**Scientist:** The target is a Staphylococcus pathogenicity island family protein, possibly just one domain: MADDNIDDHIVKNHLEMIVDQVANDKEFYIFDSLIQGRSFKDISNVLECSEQSVRLWYETLLDKIVEVIE

The starting nanobody is: QVQLQESGGGLVQPGGSLRLSCAASGGTGDIEFMSWVRQAPGEGREWVSSILVGGGREFYADSVKGRFTIARDNVKNTLYLLMDSLKSDDTAVYYCAKIEFFKHSGISLHWGQGTQVTVSS

Predicted complex (target, then binder):
Amino acid sequence: MADDNIDDHIVKNHLEMIVDQVANDKEFYIFDSLIQGRSFKDISNVLECSEQSVRLWYETLLDKIVEVIE
Amino acid sequence: QVQLQESGGGLVQPGGSLRLSCAASGGTGDIEFMSWVRQAPGEGREWVSSILVGGGREFYADSVKGRFTIARDNVKNTLYLLMDSLKSDDTAVYYCAKIEFFKHSGISLHWGQGTQVTVSS
């Protein structure tokens, strides 16, 4: 299977620009961390909150992204 | 596991047209962000176009706006790039990329292998 690591940031950065338009600071940090391959566990440790809270904010962000698309 | 396979590249004359395809297998994220990225000989990568699947929102680099159209066939799980008014500057390997958002498992990124587009007289 091809795992292409070449310049992943080009796609990730553009998506980050779109997400930044709708995300609050916490949601954006969660998004940016996930897209770089960090786990929900690692994020929860940095934010000093439960993993469940991180997942809830991520799910909220997904809903915001869907609303902007429509 | 998600696999992406590009096709449709080739040699065309300036002013010509091509349709690139990216057939996807596997993966059914809740939201999908699909992109075309190109790399010309001796240059870095350049983002070309993206679509956020589900809402149909399309995004284009200024260099291709008005000439290229991104589209998705949800039934065939295939992404297209319709390229019109091609110029020599469009010569590049075109890659398909997919970012999937999974509600419970996070975000993943996958790349295809690329298809060569050559625009020359």
């Amino acid at each position: 299977m091809a795992d292409d690591n070449i310049d992943d940031h080009i796609v990730k950065n553009h998506l980050e620009m779109i997400v930044d338009q709708v995300a609050n600071d916490k949601e954006f940090y969660i998004f940016d961390s996930l897209i770089q391959g960090r786990s929900f566990k690692d994020i929860s440790n940095v934010l000093e909150c439960s993993e469940q809270s991180v997942r809830l904010w991520y799910e909220t962000l997904l809903d915001k992204i869907v609303e902007v698309i429509e | 596991q998600v696999q992406l396979q590009e096709s449709g590249g080739g040699l065309v004359q300036p002013g010509g047209s091509l349709r690139l395809s990216c057939a996807a297998s596997g993966g059914t994220g809740d939201i999908e962000f699909m992109s075309w990225v190109r790399q010309a000989p001796g240059e870095g990568r350049e983002w070309v176009s993206s679509i956020l699947v589900g809402g149909g929102r399309e995004f284009y680099a200024d260099s291709v706006k008005g000439r290229f159209t991104i589209a998705r066939d949800n039934v065939k799980n295939t992404l297209y790039l319709l390229m019109d008014s091609l110029k020599s500057d469009d010569t590049a390997v075109y890659y398909c990329a997919k970012i999937e958002f999974f509600k419970h498992s996070g975000i993943s990124l996958h790349w295809g292998q690329g298809t060569q587009v050559t625009v020359s007289s």

What is the site like?

**Colleague:** It is mostly helical, with hydrophobic target residues such as V11, L15, I18 and L62 alongside acidic D7, D8 and D63. All structures and binding effects here are computed, not measured. Each variant builds on the template, the best design so far.

**Scientist:** What does the binder swap F33V do?

**Colleague:** It is predicted to impair binding severely. This CDR1 ring rests against target V11, L15 and I18. Valine is probably too short to replace it, and no reliable pose emerges.

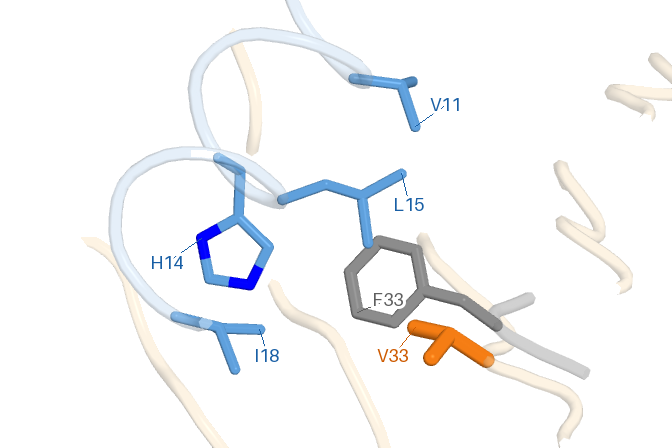
F33V near target V11, L15 and I18, with the old side chain gray, the new orange and target residues blue. Dashes in these pictures mark polar contacts in a single prediction; the text follows the consensus of the predictions, so the two can differ.

**Scientist:** And F59H+F101R?

**Colleague:** Predicted binding is greatly impaired. Framework F59 covers target I18, while CDR3's F101 meets target L15, F31 and L62. Polar replacements may suit those oily surfaces poorly, but their placement is uncertain.

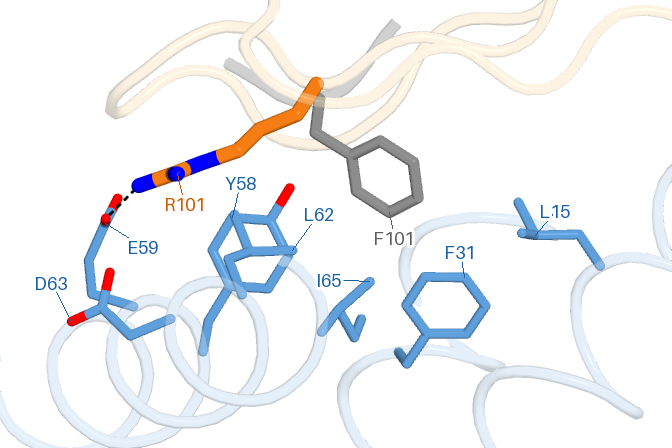
F101R with target L15, F31 and L62.

**Scientist:** What about F101E+I107A?

**Colleague:** This too is predicted to impair binding sharply. CDR3's I107 nestles against target F31, L34, I35 and Y58. Shortening it while charging position 101 plausibly costs hydrophobic packing, though the variant has no dependable pose.

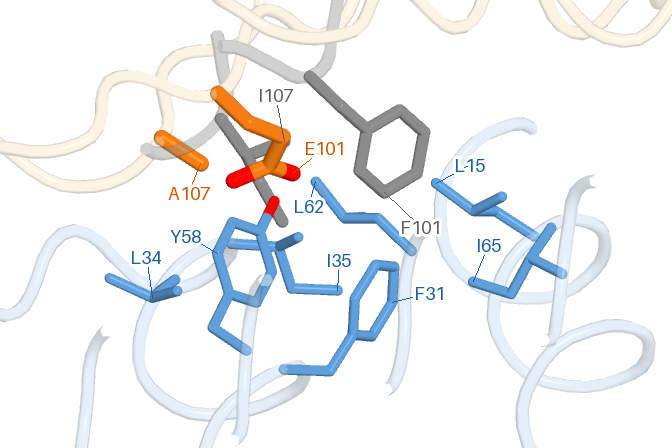
F101E+I107A with target F31, L34, I35 and Y58.

**Scientist:** How does S50H+S105W fare?

**Colleague:** A large impairment of binding is predicted. These CDR2 and CDR3 serines only graze target H14 and F40, respectively. Bulkier rings might crowd the interface, but the pose is too uncertain to tell.

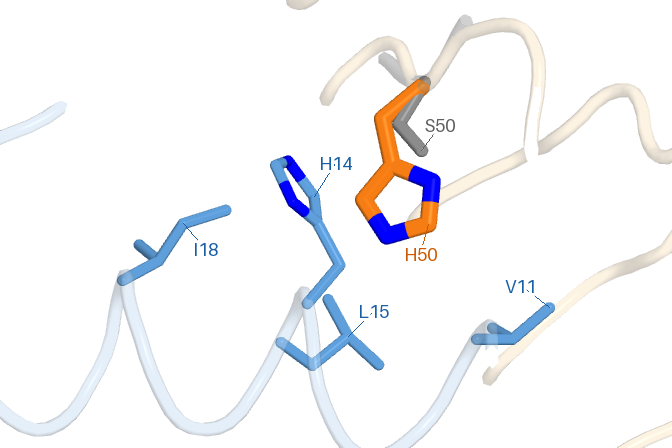
S50H near target V11 and H14.

**Scientist:** And F33Y+G55S?

**Colleague:** Predicted binding is essentially unchanged, so the template stays. Y33 keeps a ring against target L15 and hydrogen-bonds to target H14, while CDR2's S55 meets target I69. These gains may offset lost packing on target V11 and I18.

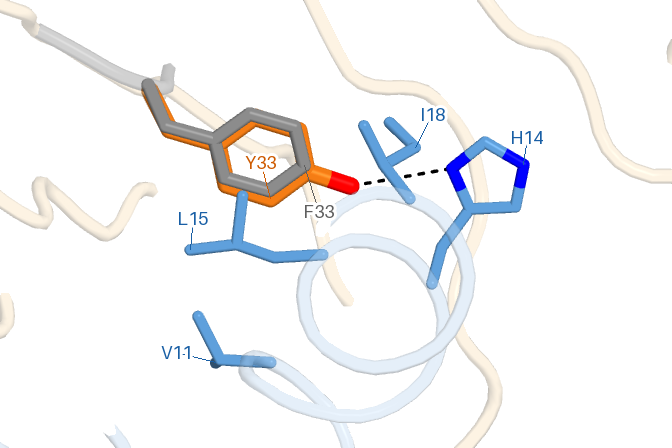
F33Y beside target H14 and L15.

**Scientist:** What happens with I31L+F33M?

**Colleague:** The pair is predicted to impair binding. In CDR1, I31 lies against target L62, I65 and V66. Both replacements stay hydrophobic yet give no trustworthy pose, suggesting that shape matters too.

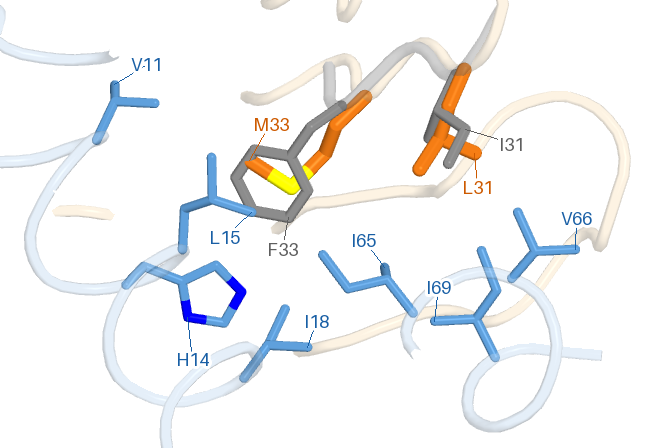
I31L+F33M with target L15, I18, I65 and V66.

**Scientist:** And G56Y+G106S?

**Colleague:** Binding is predicted to stay level, and neither swap is kept. CDR2's Y56 merely brushes target I69, as glycine does. CDR3 loses backbone hydrogen bonds from positions 106 and 104 to target Y58 and R55, perhaps balanced by K103's new salt bridge to target D63.

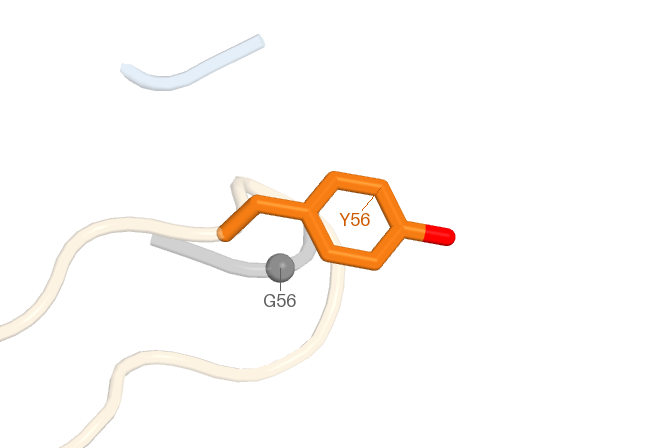
G56Y, with no target residue near enough to draw.

**Scientist:** What does L52Q+I99M do?

**Colleague:** It is predicted to impair binding heavily. CDR2's L52 touches target I69, and CDR3's I99 touches target V11 and L15. Glutamine adds polarity and methionine flexibility; either could disturb packing, but the new contacts are unresolved.

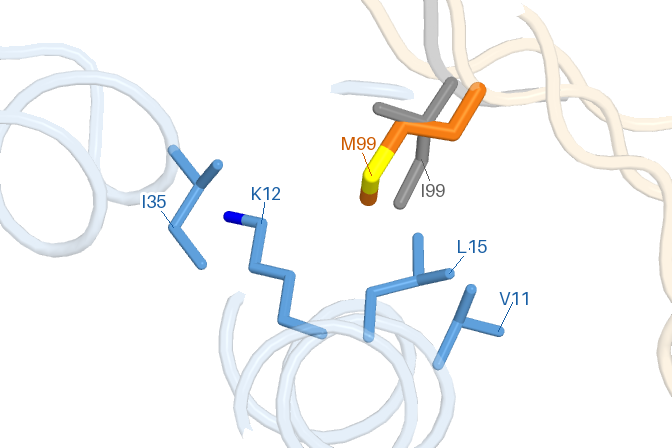
I99M with target V11, K12 and L15.

**Scientist:** And K103N+L109W?

**Colleague:** Modelled binding is impaired. In CDR3, K103 lies against target E59, and L109 against target D8 and K12. Lost charge or added bulk could be responsible; without a credible pose, the cause stays open.

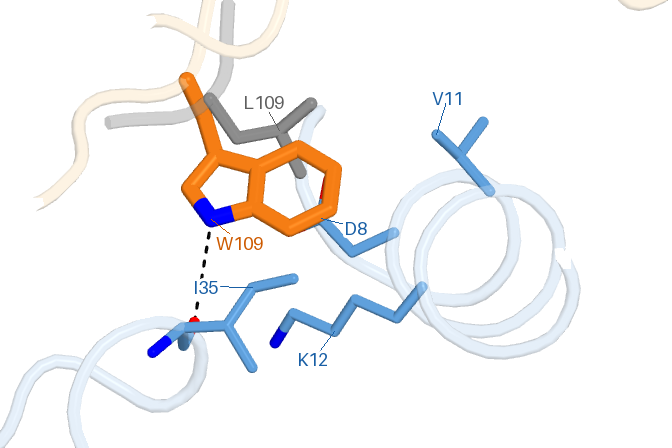
L109W with target D8, V11 and K12.

**Scientist:** How about A97V?

**Colleague:** Predicted binding hardly moves, so alanine stays. At the base of CDR3, valine reaches target V11 while framework W111 loses that contact, apparently an even trade.

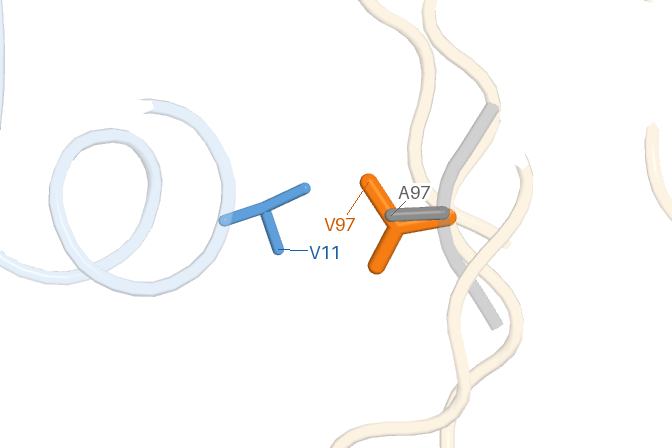
A97V beside target V11.

**Scientist:** And F101A+K103R?

**Colleague:** This variant is predicted to improve binding and becomes the template. R103 leans on target L62 and forms a salt bridge with target D63, while A101 gives up most of the ring's packing. Arginine's reach and charge may outweigh that loss, though neither swap is isolated.

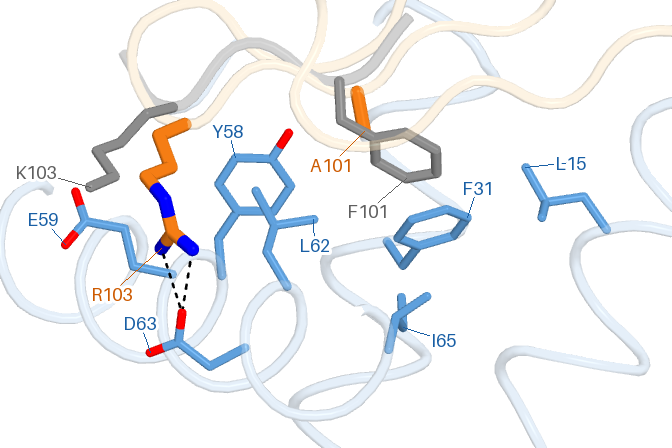
F101A+K103R with target Y58, L62 and D63.

**Scientist:** What about F33L+F59L?

**Colleague:** Against the new template, it is predicted to impair binding. L33 keeps only target L15, and L59 shifts from target I18 to H14. Both positions lose target I18, suggesting that leucines cover this patch less well than rings.

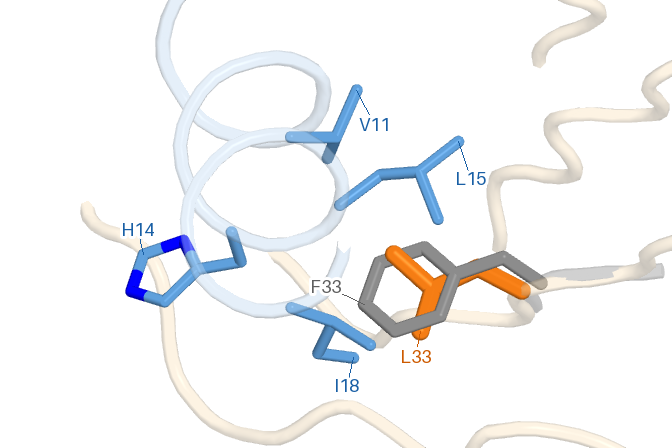
F33L with target H14, L15 and I18.

**Scientist:** And L52F+R57L?

**Colleague:** Predicted binding improves, and both CDR2 swaps carry forward. F52 retains target I69 and adds target L15 and I18, plausibly because its broader ring spans them. Position 57 goes from skimming target V68 to skimming I69, so its share is unclear.

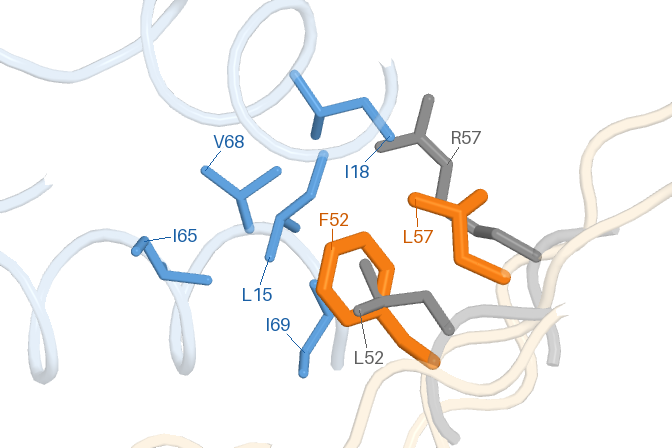
L52F+R57L with target L15, I18 and I69.

**Scientist:** How does E100L+F102D fare?

**Colleague:** It is predicted to improve binding and joins the template. In CDR3, position 100 makes no lasting contact either way, and 102 keeps its backbone hydrogen bond to target Y58. Binder D30 gains target L62, but the contacts don't really explain the result.

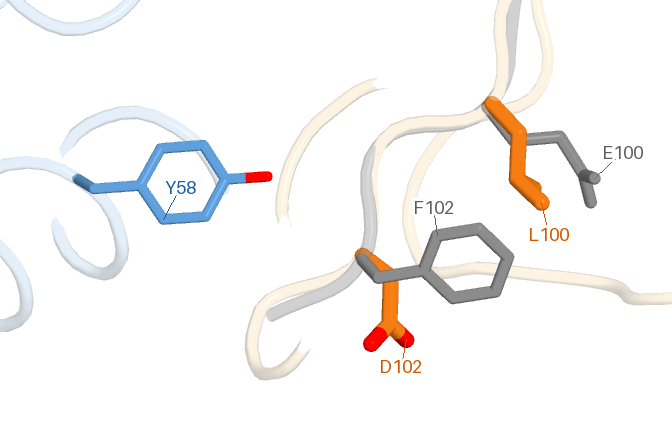
E100L+F102D near target Y58.

**Scientist:** And A101L?

**Colleague:** Improved binding is predicted, making this the template. Alanine scarcely reaches target Y58 and L62, whereas leucine settles against L62, probably filling hydrophobic space left open.

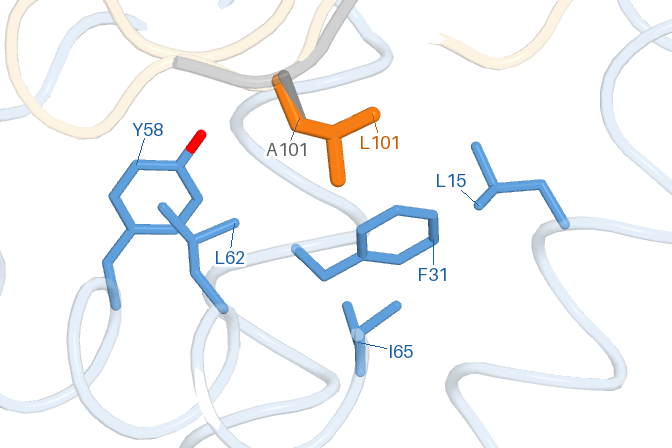
A101L with target Y58 and L62.

**Scientist:** What about F59L+L101W?

**Colleague:** It is predicted to impair binding greatly and is dropped. W101 reaches beyond target L62 to residues including L15, F31 and I65, and hydrogen-bonds to target Y58, while L59 loses target H14. The added contacts don't explain the decline; crowding by tryptophan or losing the ring at 59 might.

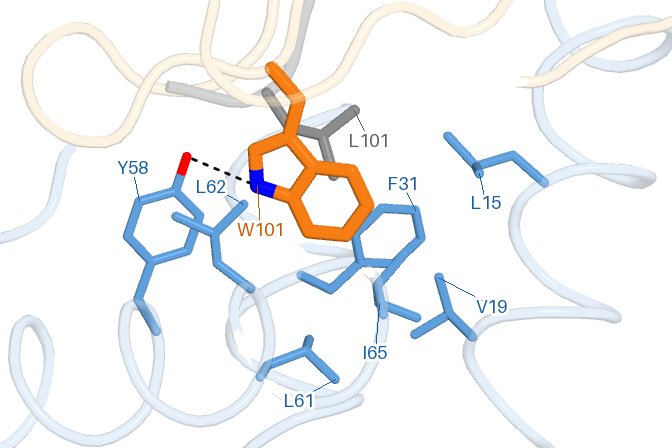
L101W amid target L15, F31, Y58, L62 and I65.

**Scientist:** Which design is best overall?

**Colleague:** The one carrying L52F+R57L+E100L+F101L+F102D+K103R, predicted to bind far better than the start: QVQLQESGGGLVQPGGSLRLSCAASGGTGDIEFMSWVRQAPGEGREWVSSIFVGGGLEFYADSVKGRFTIARDNVKNTLYLLMDSLKSDDTAVYYCAKILLDRHSGISLHWGQGTQVTVSS

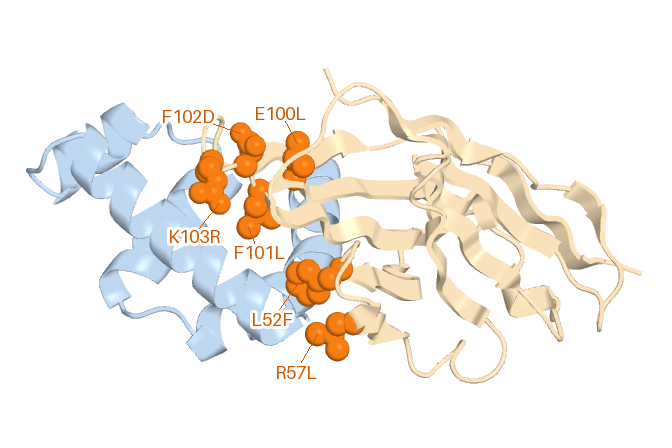
The final complex, target pale blue and binder pale orange, with side chains that differ from the start as orange spheres.

**Scientist:** So what does this target want from a binder?

**Colleague:** The predictions favor well-fitted hydrophobic packing. Aromatic rings at binder positions 33, 52 and 59 cover target H14, L15 and I18. Binder I31 and a medium-sized leucine at 101 meet target L62, while binder I99 and I107 cover the surface from target V11 to F31, I35 and Y58.

For polar contacts, they favor arginines at binder 103 and 45, facing target D63 and D7, with framework W111 hydrogen-bonding to target D8 and the CDR3 backbone to target R55 and Y58.

They disfavor losing the ring at binder 33. More tentatively, since these swaps come in pairs, they also disfavor replacing F59, putting charge or tryptophan at 101, shrinking I107 and making 52 polar. More contacts alone don't ensure better predicted binding.